User: A tryptophan sits near the C-terminus of my target, a GrpB family protein from Bacillota, and a 69-residue minibinder is modelled against it.

Target: MQKNSKRTIVVEPYNPKWKEEFLKIKAMLIPYIGDMIIDIVHVGSTSVEGLAAKPIIDFNIIIDSYEVFPLLEKELKKLGYNHDGDGGIKGRERFRRSFKDEFMNYHMYVCPKGSTEHLRQLAFRDYLRKNKKVTTEYAKLKMHLAEQYPHDIDNYIKGKSNFIEGIVRKASVQMWLS

Starting binder: EAEEVAELKELKEKLRNGEITDDEMKRAMEIMKKLYKDHGGDLSEDVANLIYEIFLLYNPQEQKKRRRQ

Structure prediction before any mutation:
Amino acid sequence: MQKNSKRTIVVEPYNPKWKEEFLKIKAMLIPYIGDMIIDIVHVGSTSVEGLAAKPIIDFNIIIDSYEVFPLLEKELKKLGYNHDGDGGIKGRERFRRSFKDEFMNYHMYVCPKGSTEHLRQLAFRDYLRKNKKVTTEYAKLKMHLAEQYPHDIDNYIKGKSNFIEGIVRKASVQMWLS
Amino acid sequence: EAEEVAELKELKEKLRNGEITDDEMKRAMEIMKKLYKDHGGDLSEDVANLIYEIFLLYNPQEQKKRRRQ
């Protein structure tokens, strides 16, 4: 018998406070690291107006190159963020809080400008921002799958995969030709 | 429109076979940009797939990255 514990799938309708929350997190970080980075960029589903999502803020801290990374890592560690590898995806560095704050749950990543993972995340975000019908369809699909598979992450992910692949194709075309 | 799509399919096969010239690739880019612009980025599924196939053939590093999604 395998373990009986199951993950609960949480998908909420779009909440405009997600944008406000990202901006508060960015404002908190900029005084400490702003002079060594290019930008802090909101990515992932919570960065798309109208898109139902798990309520976790994803953002990328963008650096010019890895040359600054040891210094940035040191400053982030002083703030309580520990470098935790790449999270299984090359082209980014994951940082994890060692403390609890008053913000929503968030995932902090660092990546250089031109990172393929960052560019992929931007293409996906920007496509959905421009294509409200697609965003609405995707939001409905996620909420339906979360209701249908509330404790089955594998089937939730499988149910989204063809739609995500279609979005990736169109987002790549948009980025390439726009 | 139909003629441009047919030309683009022919250029795709030249690209796949490694037979496309620089001028032919430039022509393919012109056609793809025109199709994209003419539809305001709202391409039919068939045309979007055609352009995406050309994108992957032109940028093989992107093909490797897409396998992980």
């Amino acid at each position: 018998m395998q373990k009986n514990s199951k993950r609960t799938i949480v998908v909420e309708p779009y909440n405009p406070k997600w944008k406000e929350e990202f901006l508060k997190i960015k404002a908190m970080l900029i005084p400490y690291i702003g002079d060594m980075i290019i930008d802090i960029v909101h990515v992932g589903s919570t960065s798309v107006e109208g898109l139902a999502a798990k309520p976790i803020i994803d953002f990328n801290i963008i650096i010019d190159s890895y040359e600054v990374f040891p210094l940035l890592e040191k400053e982030l560690k002083k703030l309580g963020y520990n470098h935790d590898g790449d999270g299984g995806i090359k082209g980014r560095e994951r940082f994890r809080r060692s403390f609890k704050d008053e913000f929503m749950n968030y995932h902090m990543y660092v990546c250089p400008k031109g990172s393929t993972e960052h560019l992929r995340q931007l293409a996906f975000r920007d496509y959905l921002r421009k294509n409200k019908k697609v965003t609405t369809e995707y939001a409905k699909l996620k909420m339906h799958l979360a209701e249908q598979y509330p404790h089955d992450i594998d089937n939730y992910i499988k149910g989204k995969s063809n739609f995500i692949e279609g979005i990736v194709r169109k987002a790549s075309v948009q980025m390439w030709l726009s | 429109e139909a003629e441009e799509v047919a030309e683009l399919k022919e250029l795709k096969e030249k690209l796949r076979n490694g037979e496309i010239t620089d001028d032919e690739m430039k022509r393919a880019m012109e056609i793809m940009k025109k199709l994209y612009k003419d539809h305001g980025g709202d391409l039919s599924e068939d045309v979007a797939n055609l352009i995406y196939e050309i994108f992957l053939l032109y940028n093989p590093q992107e093909q490797k990255k897409r396998r992980r999604q």

How do they meet?

Model: That tryptophan, W176, lies on a target helix with R169, K170, S172, V173 and L177. The binder covers this stretch with M29, M32, K33 and Y36 from its helix 2, and I51, Y52, F55 and Y58 from helix 3. Residues numbered above 100 are always the target's. All structures and binding effects here are computed, not measured in a laboratory.

User: What happens with E45→Y and I54→L, both in helix 3?

Model: This mutant is predicted to bind far worse. E45 forms a salt bridge with K170 and I54 grazes W176, but the mutant has no reliable pose, so neither new side chain can be judged alone.

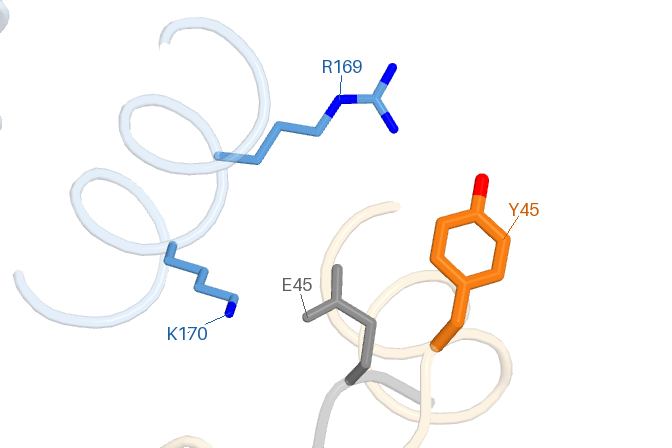
E45→Y near target R169 and K170, with the old side chain gray, the new one orange and the target's residues blue. These views use one predicted model apiece and draw its polar contacts as dashes; the text follows the consensus of the predictions, so the two can differ.

User: And A48→L, in the same helix?

Model: Predicted binding is improved, and this becomes the template, the design that further substitutions build on. Alanine hardly reaches K170, whereas leucine lies against R169, K170 and V173, probably exploiting the nonpolar stems of the two basic residues. The pose shifts and the E45 salt bridge goes, so that bridge appears dispensable.

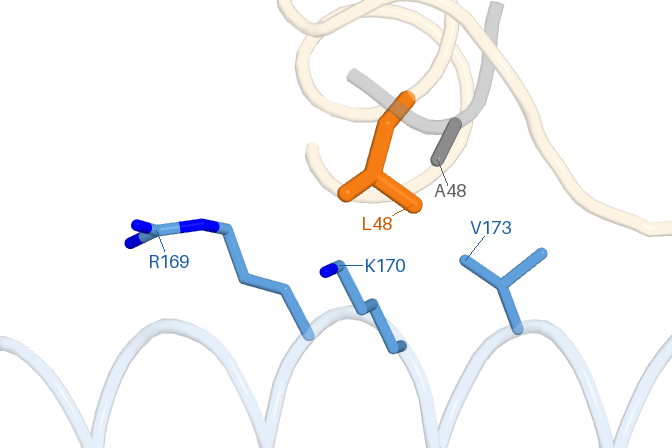
A48→L with target R169, K170 and V173.

User: What about L43→P, in a loop?

Model: It is predicted to be harmless but no gain, so the template stays. Leucine only brushes V173, and proline makes no lasting contact.

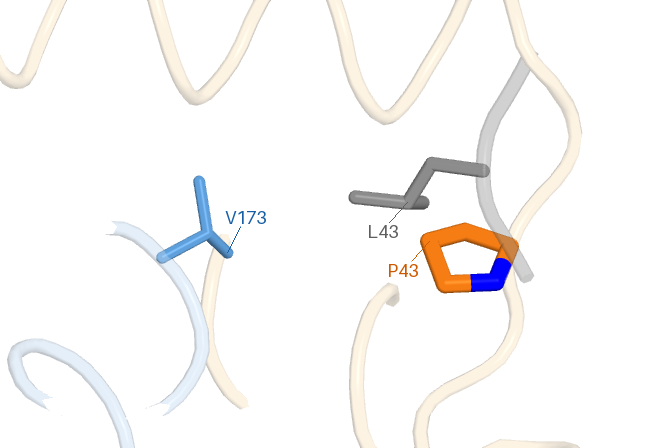
L43→P with target V173.

User: Q61→E, in helix 3?

Model: Predicted binding is essentially unchanged, and Q61 is kept. A faint touch on T116 disappears and binder K65 comes near the like-charged R120, with no evident net effect.

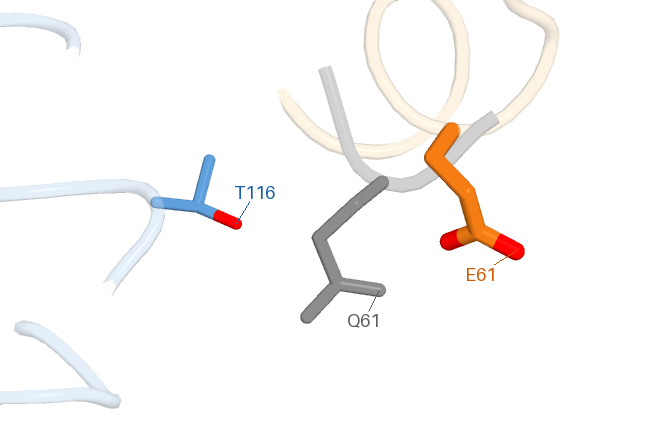
Q61→E with target T116.

User: How do L48→Q and K65→L fare in that helix?

Model: The modelled interaction gets weaker. Q48 hydrogen-bonds to K170 and rests on it, but gives up R169 and V173, while L65 settles on T116. Contacts elsewhere rearrange, with I51 leaving W176 and L177. Losing leucine's broad nonpolar coverage at 48 is a plausible cause, though the pair is not separated.

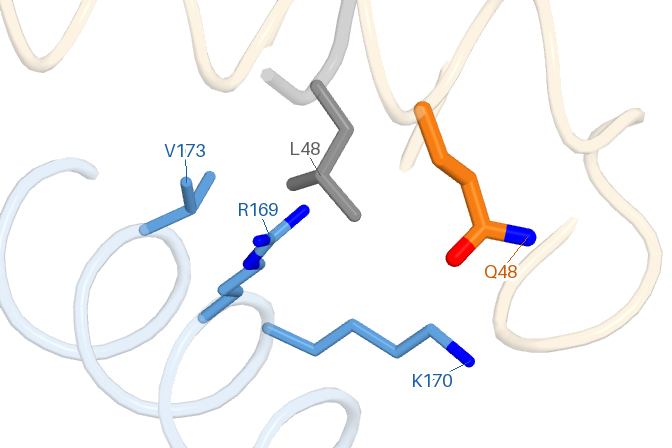
L48→Q with target R169, K170 and V173.

User: What does I54→Q do?

Model: It is predicted to be harmful. In the template I54 sits against W176, and glutamine scarcely touches it. The indole ring seems to prefer a hydrocarbon neighbor to a polar amide.

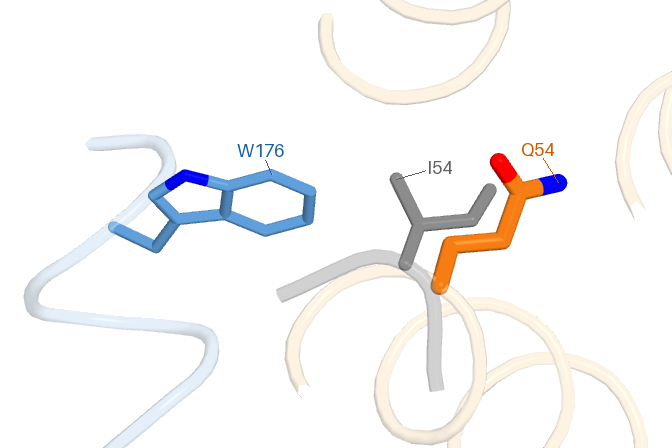
I54→Q with target W176.

User: Take F55→Q with Y58→R.

Model: This mutant is predicted to bind worse. F55 covers S172, M175 and W176; glutamine adds a hydrogen bond to the S172 backbone but loses M175. R58 still leans on W176, as tyrosine does. The new bond probably cannot make up for removing two aromatic rings.

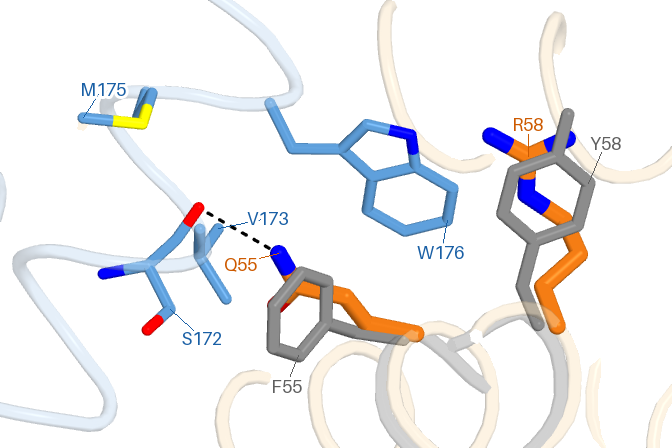
F55→Q and Y58→R with target S172, V173, M175 and W176.

User: And I51→E with Q69→W, at the binder's tail?

Model: Predicted binding is reduced. I51 fits against V173, W176 and L177, which glutamate only skims. In a shifted pose, the previously almost idle position 69 reaches R120, Q121 and F124 and forms a backbone hydrogen bond with the target's S45. A charge at the hydrophobic center may cost more than the tail gains.

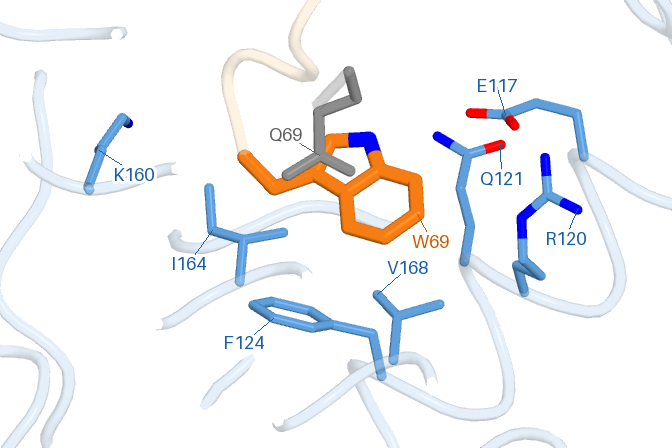
Q69→W near target R120, Q121 and F124, with the old binder laid onto the new pose.

User: What about N49→E and N59→L, in helix 3?

Model: The modelled interaction gets stronger, making this the template. Position 49 trades its hydrogen bond to R169 for simple packing. N59 has no stable partner, but leucine reaches T116 and L119, and as the pose shifts Y52 gains a hydrogen bond to R120. The added nonpolar contact is a likely contributor, although both substitutions arrive together.

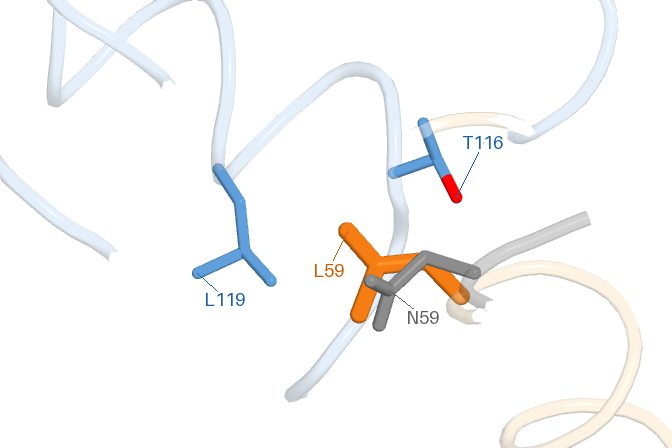
N59→L with target T116 and L119, the old binder laid onto the new pose.

User: Y52→H?

Model: The mutant is predicted to bind much worse. Besides bonding to R120, tyrosine lies across R169, S172 and V173. Histidine keeps only R169, apparently too short to span the site.

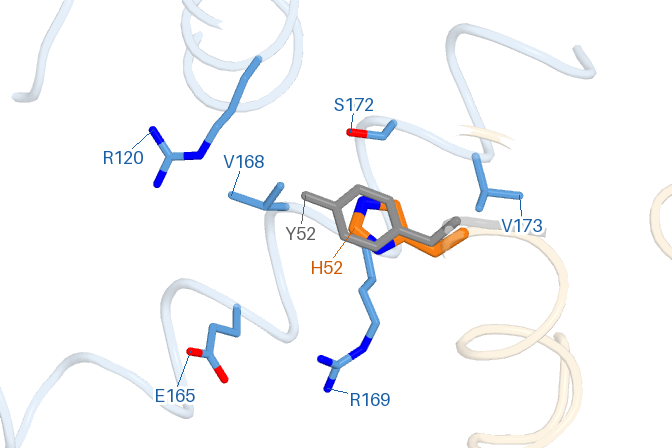
Y52→H with target R120, R169, S172 and V173.

User: And Y52→D together with F55→L?

Model: Predicted binding is sharply reduced, and no dependable pose emerges. The rings that cover R169, S172, V173, M175 and W176 are both gone. This agrees with the histidine result, though F55→L may share the blame.

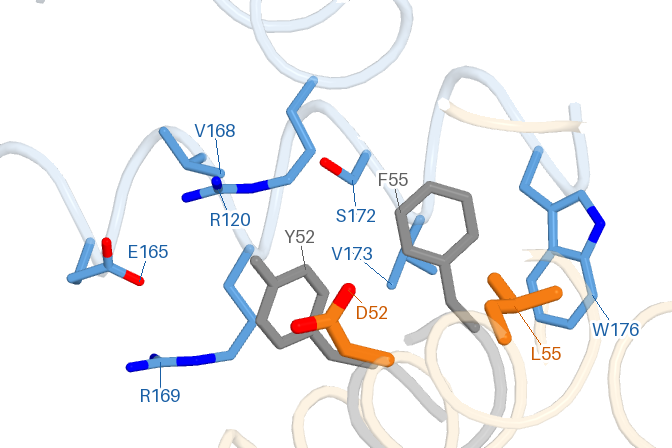
Y52→D and F55→L near target R120, R169, S172 and W176, with the mutant laid onto the earlier design's pose.

User: What of D42→N, in a loop?

Model: The modelled interaction stays about level, and the template keeps D42. Neither side chain has a steady hold on the target, so removing the charge seems to matter little.

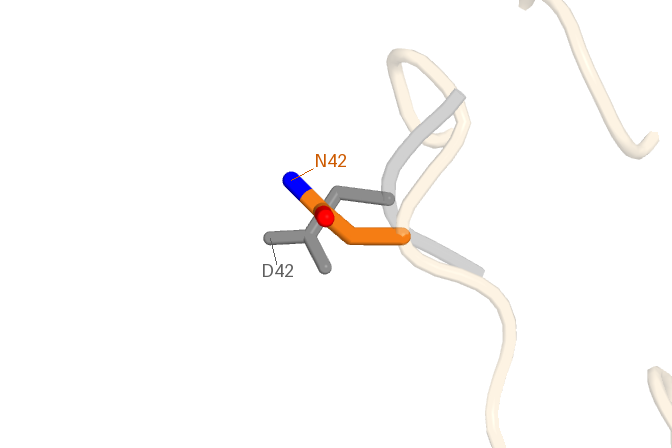
D42→N, with no target residue close enough to be drawn.

User: How about M29→A with I51→V?

Model: Together they are predicted to be harmful. Alanine loses methionine's contact with W176, and valine keeps V173 but falls short of W176 and L177. The bond from Y52 to R120 also disappears. Both substitutions trim the cover around the tryptophan, and either could be responsible.

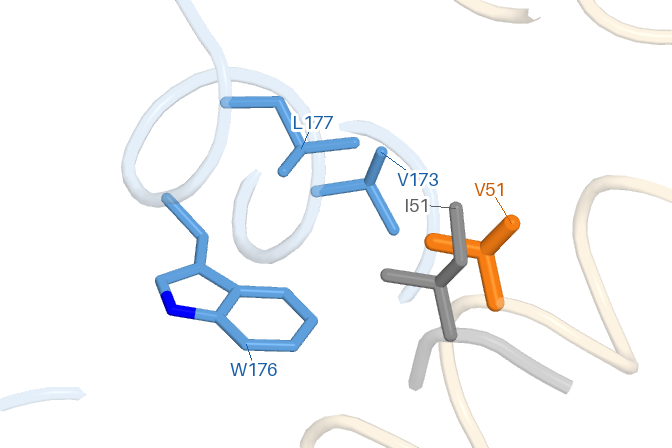
I51→V with target V173, W176 and L177.

User: E45→Q?

Model: It is predicted to be harmless, and is not carried forward. In this template E45 merely grazes R169 and has no salt bridge to lose, while glutamine finds no regular partner.

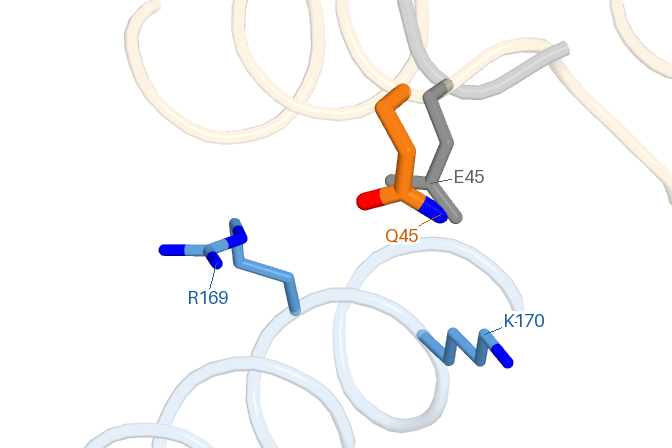
E45→Q with target R169 and K170.

User: What happens with E49→Q and I51→F?

Model: Predicted binding is about unchanged, so the template stands. Q49 hydrogen-bonds to R169, where glutamate only rests against it. F51 holds V173 and L177 but not W176. A larger hydrophobic residue appears tolerable at 51, unless the new bond masks a loss.

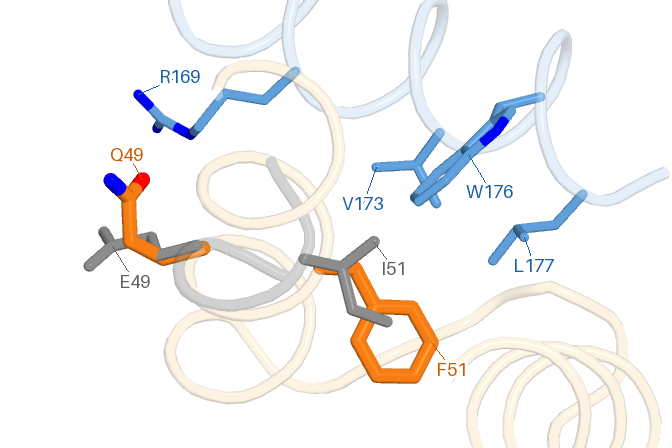
I51→F and E49→Q with target R169, V173, W176 and L177.

User: And M32→G with Y36→F, in helix 2?

Model: The modelled interaction gets far weaker, with no trustworthy pose. In the template M32 touches W176 and L177, and Y36 runs along V173, Q174, L177 and S178. Glycine removes a whole side chain and can destabilize a helix, so it is the likelier culprit, but the loss of tyrosine's hydroxyl is not tested alone.

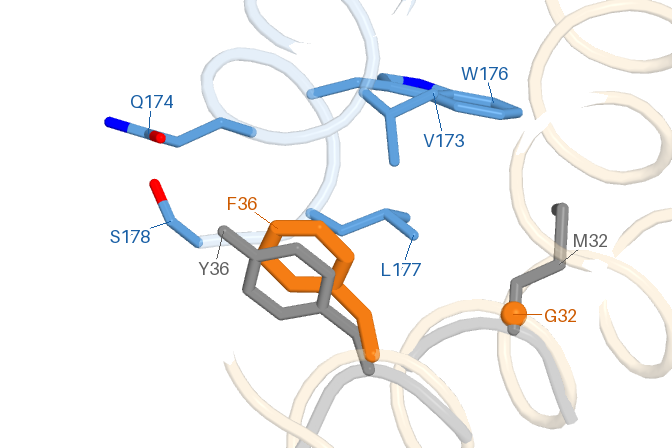
Y36→F and M32→G near target V173, Q174, W176 and L177, with the mutant laid onto the earlier design's pose.

User: What does F55→W do?

Model: It is predicted to be helpful, and joins the template. Tryptophan retains phenylalanine's contacts with S172, M175 and W176 and extends to L119 and R120. Its larger ring seems to bridge the two helical stretches of the site.

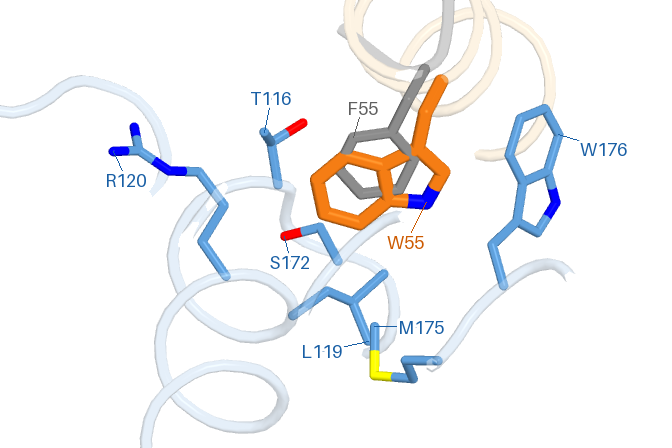
F55→W with target L119, R120, S172, M175 and W176.

User: And E49→N with P60→E, in helix 3?

Model: This mutant is predicted to bind better and becomes the template. E49 by now hardly touches R169, and the restored asparagine hydrogen-bonds to it. Position 60 loses a slight brush with T116, while binder M25 gains contact with W176. Replacing proline may steady the helix, but that cannot be separated from the new bond.

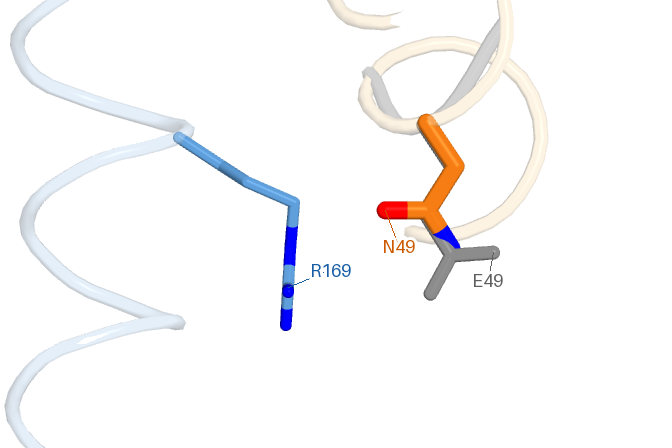
E49→N with target R169.

User: Which design comes out best overall?

Model: That last template, which carries A48→L, F55→W, N59→L and P60→E, with position 49 back to asparagine. It is predicted to bind far better than the start, and its interface is modelled with confidence.

Final binder: EAEEVAELKELKEKLRNGEITDDEMKRAMEIMKKLYKDHGGDLSEDVLNLIYEIWLLYLEQEQKKRRRQ

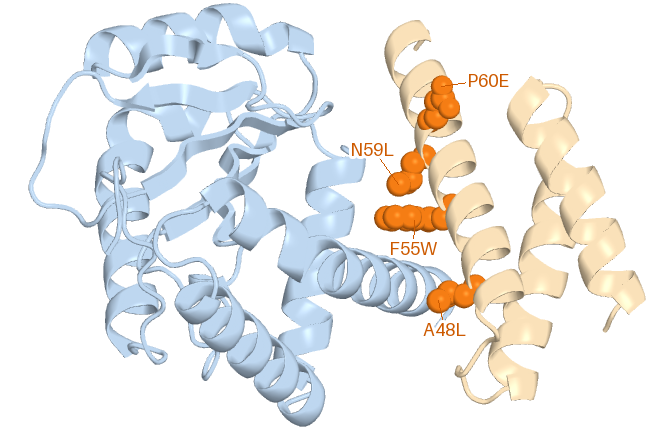
The whole final complex, with the target pale blue, the binder pale orange and side chains that differ from the start as orange spheres.

User: So what does this target want from a binder?

Model: The predictions favor a nonpolar enclosure for W176 and its neighbors V173 and L177, supplied by binder M25, M29, M32, Y36, I51, I54 and Y58. They favor leucine at 48 along R169 and K170, tyrosine at 52 reaching from R169 to R120, and a large aromatic at 55, with tryptophan the best tried. L59 against T116 and L119 and a hydrogen-bonding amide at 49 also suit the site, though neither is tested alone.

Avoid shrinking the side chains around W176, shortening 52, or putting polar groups at 48, 51, 54 or 55, since mutants that do so are predicted to bind worse even when they gain a hydrogen bond. Peripheral changes such as D42→N, L43→P, E45→Q and Q61→E make little predicted difference.